A methionine on a loop, resting against the binder's helix, marks this site on the glutaconyl-CoA decarboxylase gamma subunit from Tissierellales. The binder is a 71-residue minibinder whose first and fourth strands pair with strands of the target. All structures and outcomes here come from computational predictions of the complex, and none is measured.

Target sequence: MRKFLINVNGKKYEVEVEEVSNEVQYQSQPIQQKVVESSVQKQNPTEKEVSSEEDKKNISIAKGTEVVYAPMPGTILNINVKEGDIVKSGQTLIILEAMKMENEIVAPKDGKVTGIYVSKGATVKTEDKLVGIE

Starting binder: GPPLDITVKASSKGKSLTLIAKQESENYVRIRIELSNGRVYPFRIKFDGDPEEVIETVIYTSKDLLDALNQ

Here is the predicted structure of the unmutated complex.
């Protein structure tokens, strides 16, 4: 059983995510004040059934390279940089469409783009490699 | 209304996640997610001004990343 503590503009929320057995049960349970997270959880955990859609290719990553990963599944709408480009921290590298919104994946540090591991139009999953920066 | 300022903290099985989302402008929210394994995801969301979309996104992304971390 997992609990999320969320603060939105000073208002705090406690959200309980229910995991049952080996199957994901779709349901939403409103958080009642006092009852709480007593939903049973347990049992089986984890079934990360990530099939390998992503069979990593033999991507050679140079020493000192930081890899930027996808924070969520989605579709690559645009790649705003090319190998060899010099980027600054916070600069937009890729636009990823997810949840009906554009997500701008930004550079975590200043550096040079040494690898681009996705293509425009491709779909990605959480933690797929996107860009390498040294 | 005030600009969005969201913090999500979640943990499971000894692993944890902290997400901070702060609105930068009318249509952009800056997000930074840090996992207990040290990985960090900085990005910005472009949204149409509806804060519920941002809230749903940060919750869903947090759940998905925490699930991935627990694998």

Each round mutates the incumbent, the best binder so far, and is compared with it.

## Round 1

The mutations are p.Arg39Glu and p.Leu66Met. Binder Arg39, on strand 4, lies against target Tyr69 and forms a salt bridge with target Glu127, while Leu66 on the binder helix touches target Arg2.

Per the model, the pair probably lowers affinity, so the starting design stays. Binder Glu39 now sits near the like charge of target Glu127, and Met66 contacts target Phe4 instead. Trading attraction for repulsion is the likely cost.

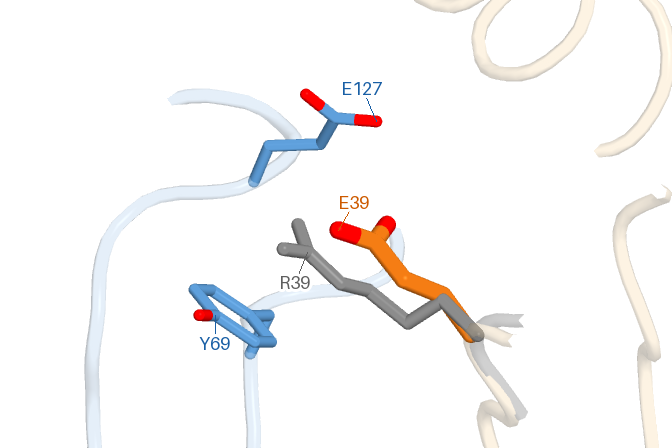
Mutation p.Arg39Glu, with the old side chain gray, the new one orange, and target Tyr69 and Glu127 blue. In every panel, a dashed line is a polar contact in that particular model; some don't hold up in repeat predictions, and the text doesn't count them.

## Round 2

Next come p.Leu4Glu, in the binder's opening loop, and p.Glu56Arg, in its helix. Leu4 only grazes target Val8 and Asn9, as Glu56 does target Met99.

The complex is predicted to form far less readily, and both are dropped. The binder adopts a different pose, in which neither new residue keeps a steady target contact. Such faint original contacts do not explain so large a loss.

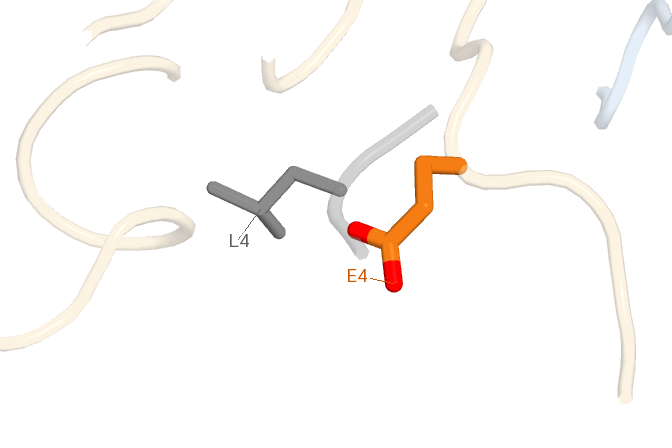
Mutation p.Leu4Glu, with the old binder laid onto the new pose and no target residue near enough to draw.

## Round 3

This round pairs p.Ser11Glu with p.Thr57His. Binder Ser11, on strand 1, brushes target Arg2 and Lys3, and the helix residue Thr57 rests on target Met99 and Met101.

The variant is annotated as affinity-enhancing in the prediction and becomes the incumbent. His57 keeps those methionine contacts, adds target Met72 and hydrogen-bonds to target Asn103, which binder Phe43 now touches too. Glu11 remains peripheral. A ring that both fills space and hydrogen-bonds plausibly suits this mixed patch, though neither mutation is tested alone.

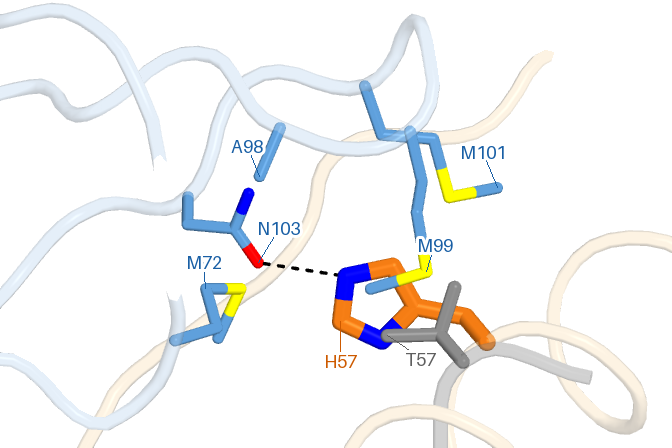
Mutation p.Thr57His with target Met72, Ala98, Met99, Met101 and Asn103.

## Round 4

The mutations are p.Glu11Gln and p.Glu53Ile. Binder Glu11 skims the target's N-terminus, and Glu53, on the helix, leans on target Met101.

The model suggests that affinity probably does not change, and the incumbent stays. Ile53 still meets target Met101, Gln11 makes little contact, and binder Lys63 leaves target Phe4. A more hydrophobic side chain at position 53 seems to add little.

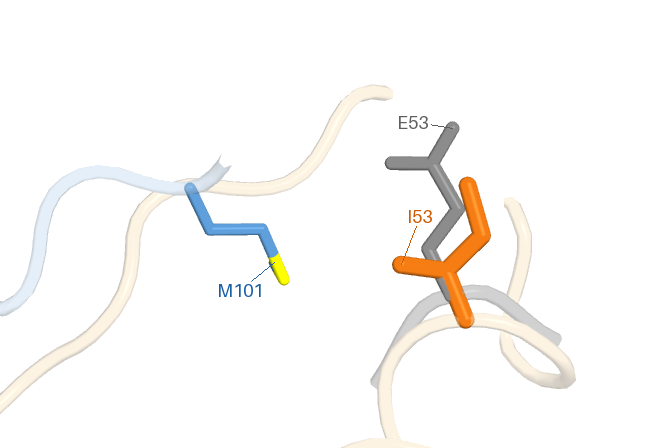
Mutation p.Glu53Ile beside target Met101.

## Round 5

Here p.Asp5Ser accompanies p.Pro42Ile. Binder Asp5 hydrogen-bonds through its backbone to target Asn9. Binder Pro42 pairs with the backbone of target Val106 and lies against that residue and target Pro108.

The complex is expected to form about as readily, and neither mutation is kept. The hydrogen bonds persist, although Ile42 loses target Pro108. Main-chain bonding probably explains why different side chains fit.

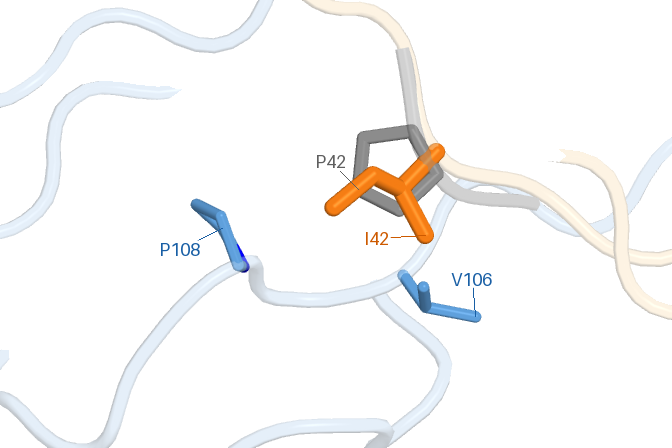
Mutation p.Pro42Ile with target Val106 and Pro108.

## Round 6

This variant carries p.Arg44Lys and p.Leu66Met. Binder Arg44, on strand 4, hydrogen-bonds to target Thr92 and the target Gly90 backbone, and holds target Glu104 by backbone pairing and a salt bridge. Binder Leu66 touches target Arg2.

The computed annotation is affinity-preserving, and the incumbent stands. Lys44 retains only backbone pairing and packing with target Glu104. Met66 again reaches target Phe4, which binder Lys63 leaves. The arginine's polar network appears dispensable, and the tolerance of Met66 points toward p.Arg39Glu as the liability in round 1.

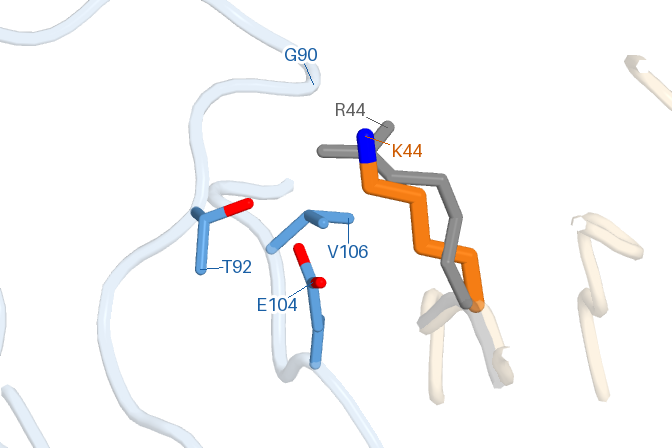
Mutation p.Arg44Lys with target Gly90, Thr92, Glu104 and Val106.

## Round 7

The mutations are p.Phe43Lys and p.Asp67Glu. Binder Phe43, on strand 4, nestles among target Pro71, Met72, Asn103 and Ile105. Asp67, late in the binder helix, forms a salt bridge with target Arg2.

Per the model, affinity probably falls, and both are discarded. Lys43 hydrogen-bonds to target Asn103 but loses target Pro71 and Met72, while binder His57 loses target Met99. Glu67 keeps the charge but not the salt bridge. Either a charge in a largely nonpolar patch or the broken ion pair could account for the drop.

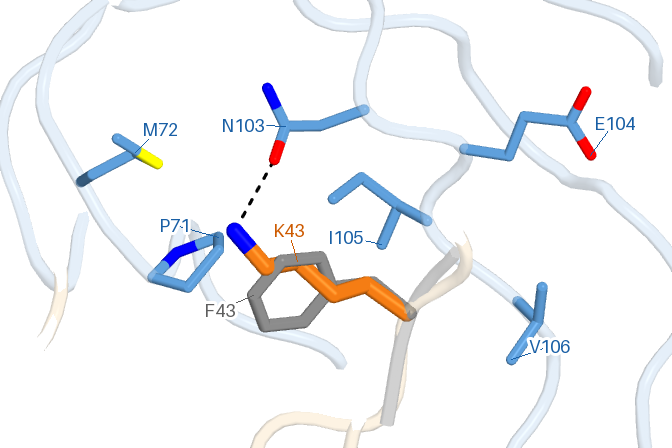
Mutation p.Phe43Lys with target Pro71, Met72, Asn103 and Ile105.

## Round 8

Next are p.Lys13Arg and p.Asp64Arg. Binder Lys13, in a loop, has no lasting target contact, and Asp64 on the helix just reaches target Pro73 and Thr126.

The complex is predicted to form more readily, making this the incumbent. Arg64 settles against target Pro73 and binder Thr61 against target Pro71, while Arg13 stays free. Some contacts lapse, including the backbone bond from binder Lys46 to target Glu102. The long arginine may seat the helix better, but its share is not isolated.

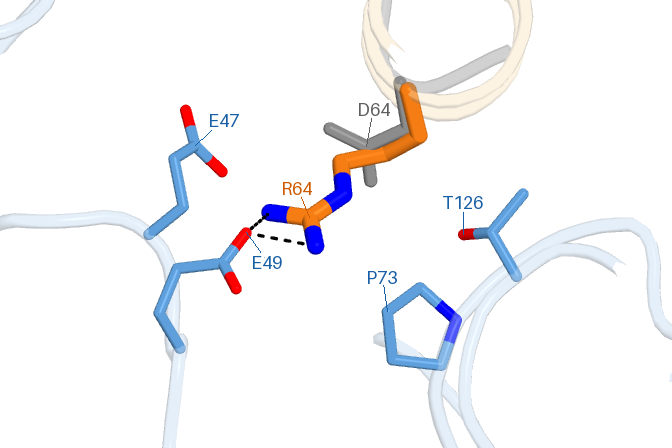
Mutation p.Asp64Arg, with the old binder laid onto the new pose, near target Glu47, Glu49, Pro73 and Thr126.

## Round 9

This round combines p.Leu4His and p.Asp67Ala. Binder Leu4 grazes target Val8 and Asn9. Binder Asp67 pairs with target Arg2, though it also sits near the acidic target Glu19.

The variant is annotated as affinity-lowering by the model and is set aside. Ala67 hardly reaches target Arg2, and His4 takes over from binder Pro3 in bonding through its backbone to target Asn9. As in round 7, the missing salt bridge is a plausible cause.

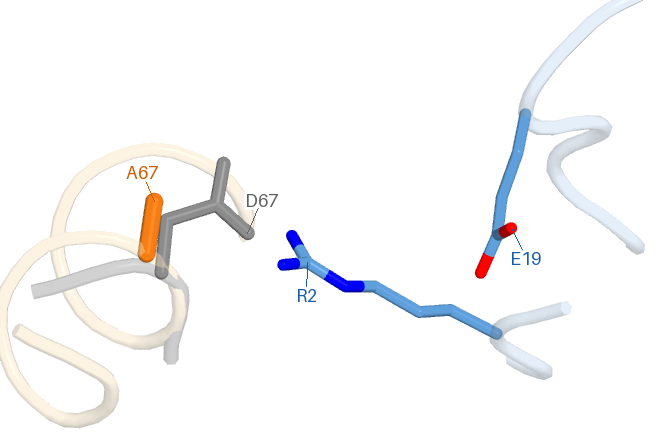
Mutation p.Asp67Ala with target Arg2 and Glu19.

## Round 10

The mutations are p.Leu4Gly and p.Tyr60Val. Binder Leu4 sits at the fringe by target Val8 and Asn9, and Tyr60 on the helix lies against target Met99.

Modelled affinity probably decreases, so the incumbent remains. Val60 still touches target Met99, but the pose shifts: binder Thr61 leaves target Pro71 and Met72, and binder Pro3 loses its bond to target Asn9. A more flexible loop or a smaller helix side chain could each unsettle the fit.

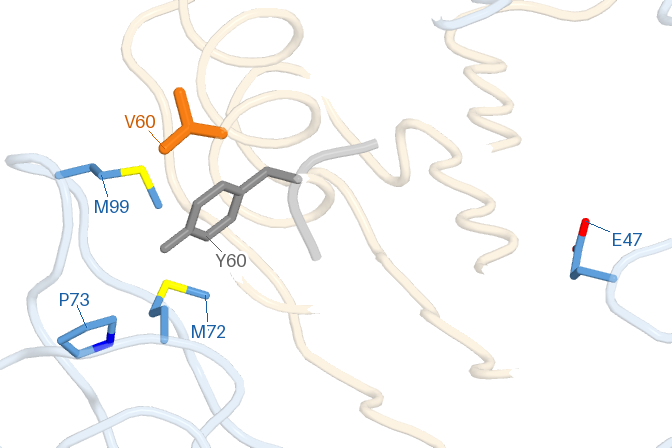
Mutation p.Tyr60Val with target Glu47, Met72, Pro73 and Met99.

## Round 11

Here p.Lys9Gln joins p.Ile55Phe. Binder Lys9 pairs its backbone with target Leu5, and Ile55 on the helix lightly touches target Val8.

The complex is computed to form about as readily, and neither is carried forward. Gln9 keeps the pairing, which needs no particular side chain. Phe55 makes fuller contact with target Val8, without evident benefit.

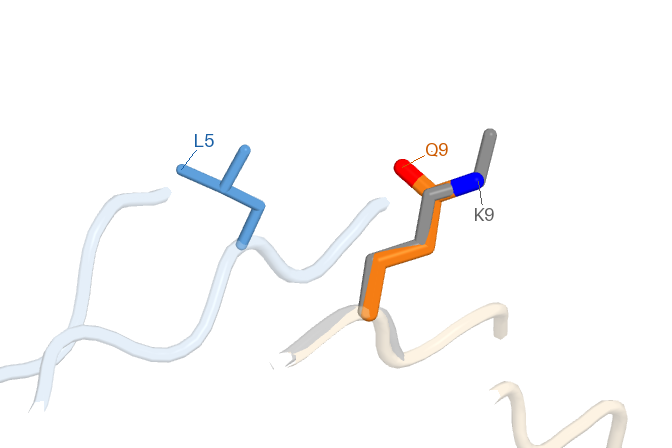
Mutation p.Lys9Gln opposite target Leu5.

## Round 12

This variant carries p.Asp5Glu and p.Lys63Glu. Binder Asp5 bonds to target Asn9. Lys63, on the binder helix, rests on target Val17 near the like charge of target Arg2.

The prediction marks it as affinity-preserving, leaving the incumbent in place. Glu5 keeps its backbone bonds, and Glu63 stays on target Val17 without forming a salt bridge. Binder Leu66 gains target Phe4, while binder Pro3 loses its bond to target Asn9. Any relief of repulsion is apparently small or offset.

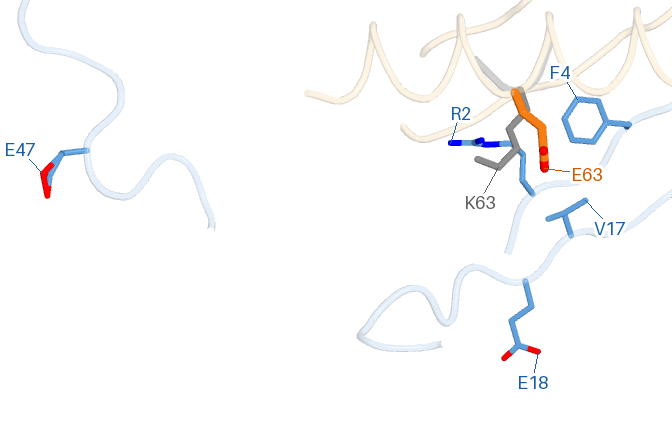
Mutation p.Lys63Glu with target Arg2, Phe4 and Val17.

## Round 13

The mutations are p.Pro2Glu, p.Glu11Ser, p.Tyr41Phe and p.Tyr60Lys. Binder Pro2 and Glu11 skim target Asn9 and Lys3, respectively. Binder Tyr41 covers target Tyr69, Ala70 and Pro71 and hydrogen-bonds to target Glu127, and binder Tyr60 meets target Met99.

Per the model, the set probably lowers affinity, and it is dropped. Phe41 keeps the packing but lacks the hydroxyl for the hydrogen bond. Glu2 rests on target Asn9, Ser11 stays marginal, and Lys60 still reaches target Met99. Binder Thr61 loses target Pro71, as in round 10, so removing either tyrosine may be responsible.

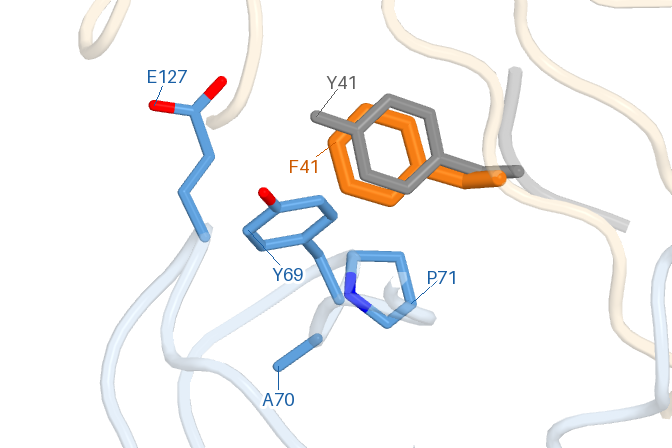
Mutation p.Tyr41Phe with target Tyr69, Ala70, Pro71 and Glu127.

## Round 14

This round brings p.Val8Ile, p.Lys9Leu, p.Pro42Leu and p.Lys63Glu. Binder Val8 touches target Phe4 and Ile6, and binder Lys9 and Pro42 pair with target Leu5 and Val106, respectively. Binder Lys63 lies on target Val17, near target Arg2.

The complex is predicted to form more readily, and the variant becomes the incumbent. Ile8 contacts target Ile6, and both leucines preserve the pairing. Glu63 now makes a salt bridge and a backbone hydrogen bond to target Arg2 and touches target Phe4. Binder Glu11 pairs with target Lys3, and binder Ser12 and Arg13 engage target Glu19. Better charge matching probably helps, but Glu63 brings no gain in round 12, so the combination may matter.

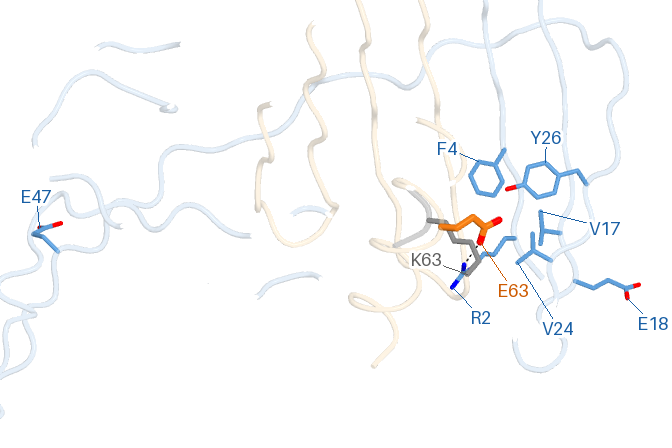
Mutation p.Lys63Glu with target Arg2, Phe4, Val17 and Tyr26.

## Round 15

The mutations are p.Asp5Glu, p.Leu9Arg, p.Leu35Ala and p.Glu53Ala. Binder Asp5 and Leu9 pair with target Asn9 and Leu5, respectively. Binder Leu35, on strand 3, grazes target Glu127, and binder Glu53 leans on target Met101.

The computed annotation is affinity-preserving, so the incumbent holds. Glu5 and Arg9 keep the pairing, and neither alanine has a steady target contact. The new bonds from binder residues 11 to 13 vanish, while binder Arg39 gains a hydrogen bond to target Tyr69. The lost contacts seem either minor or compensated.

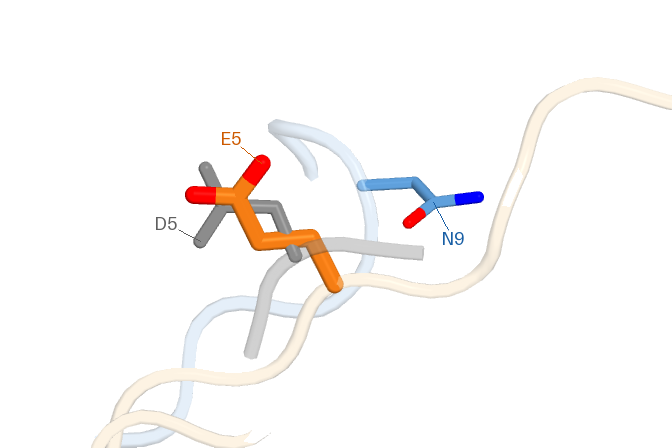
Mutation p.Asp5Glu beside target Asn9.

## Round 16

Here p.Pro3His comes with p.Ala68Asn. Binder Pro3 bonds through its backbone to target Asn9, and Ala68, near the helix end, fits against target Thr126 and Glu127.

The model indicates probably weaker affinity, and neither is kept. His3 loses the bond and Asn68 loses target Glu127. Binder Tyr60 and Thr61 also leave target Met72, and binder Arg13 loses its salt bridge. A larger, polar residue at 68 may nudge the helix away, though the loop change could contribute.

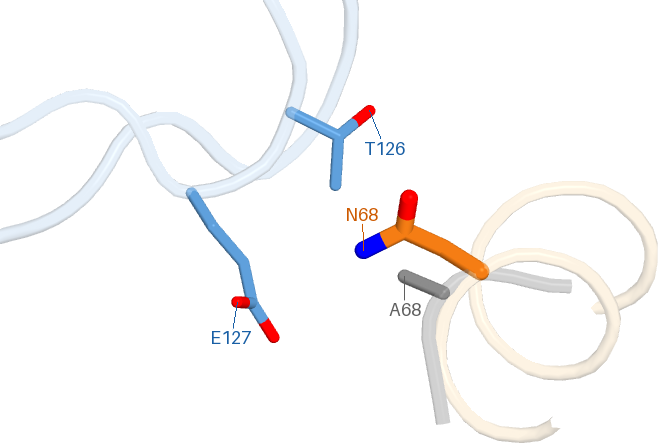
Mutation p.Ala68Asn with target Thr126 and Glu127.

## Round 17

The mutations are p.Ile8Val, p.Glu11Thr, p.Arg13Lys and p.Ile59Leu. Binder Ile8 and Ile59 both touch target Ile6. Binder Glu11 pairs with target Lys3, and binder Arg13 forms a salt bridge with target Glu19.

The complex is expected to form about as readily, and the incumbent is retained. Val8 and Leu59 keep target Ile6, Leu59 adds target Phe4, and Thr11 maintains the pairing. Lys13 loses the salt bridge, again suggesting that it is not essential.

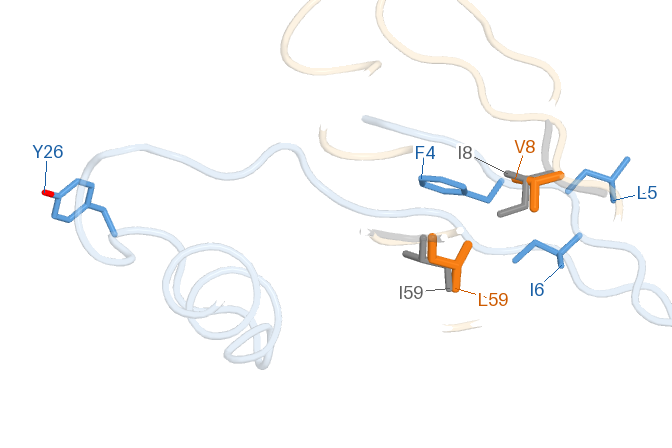
Mutations p.Ile8Val and p.Ile59Leu with target Phe4, Leu5, Ile6 and Tyr26.

## The resulting design

The best design comes from round 14 and is predicted to bind far better than the start, with a confidently modelled interface. It carries p.Val8Ile, p.Lys9Leu, p.Ser11Glu, p.Lys13Arg, p.Pro42Leu, p.Thr57His, p.Lys63Glu and p.Asp64Arg.

Final binder: GPPLDITILAESRGKSLTLIAKQESENYVRIRIELSNGRVYLFRIKFDGDPEEVIEHVIYTSERLLDALNQ

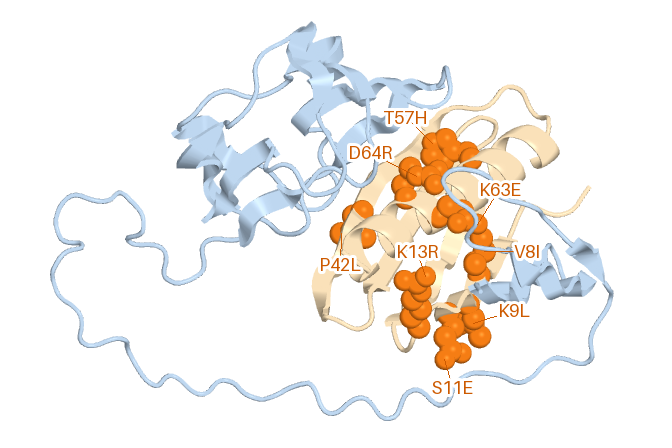
The whole final complex, with the target pale blue, the binder pale orange and side chains that differ from the start as orange spheres.

## What the target wants

The predictions favor a binder that pairs its strands with target Lys3 to Asn9 and with target Glu104 and Val106. Binder positions 5, 9, 11 and 42 work largely through the backbone and accept varied side chains. Because mutations always come in groups, preferences at single positions remain inferences.

For packing, the predictions favor aliphatic residues at binder 8 and 59 against target Ile6, and binder Tyr41 and Phe43 around target Pro71. On the binder helix they favor His57 between the target methionines and target Asn103, Tyr60 on target Met99, Arg64 on target Pro73, and a small Ala68. For charge, they favor binder Arg39 facing target Glu127, and binder Glu63 and Asp67 facing target Arg2.

The changes to avoid, as they accompany weaker predicted binding, are an acid at binder 39, a lysine at 43, loss of the salt bridge at 67, and replacement of Tyr41, Tyr60 or Ala68. The binder's opening loop also calls for caution, since every variant that alters positions 2 to 4 is predicted to bind less well.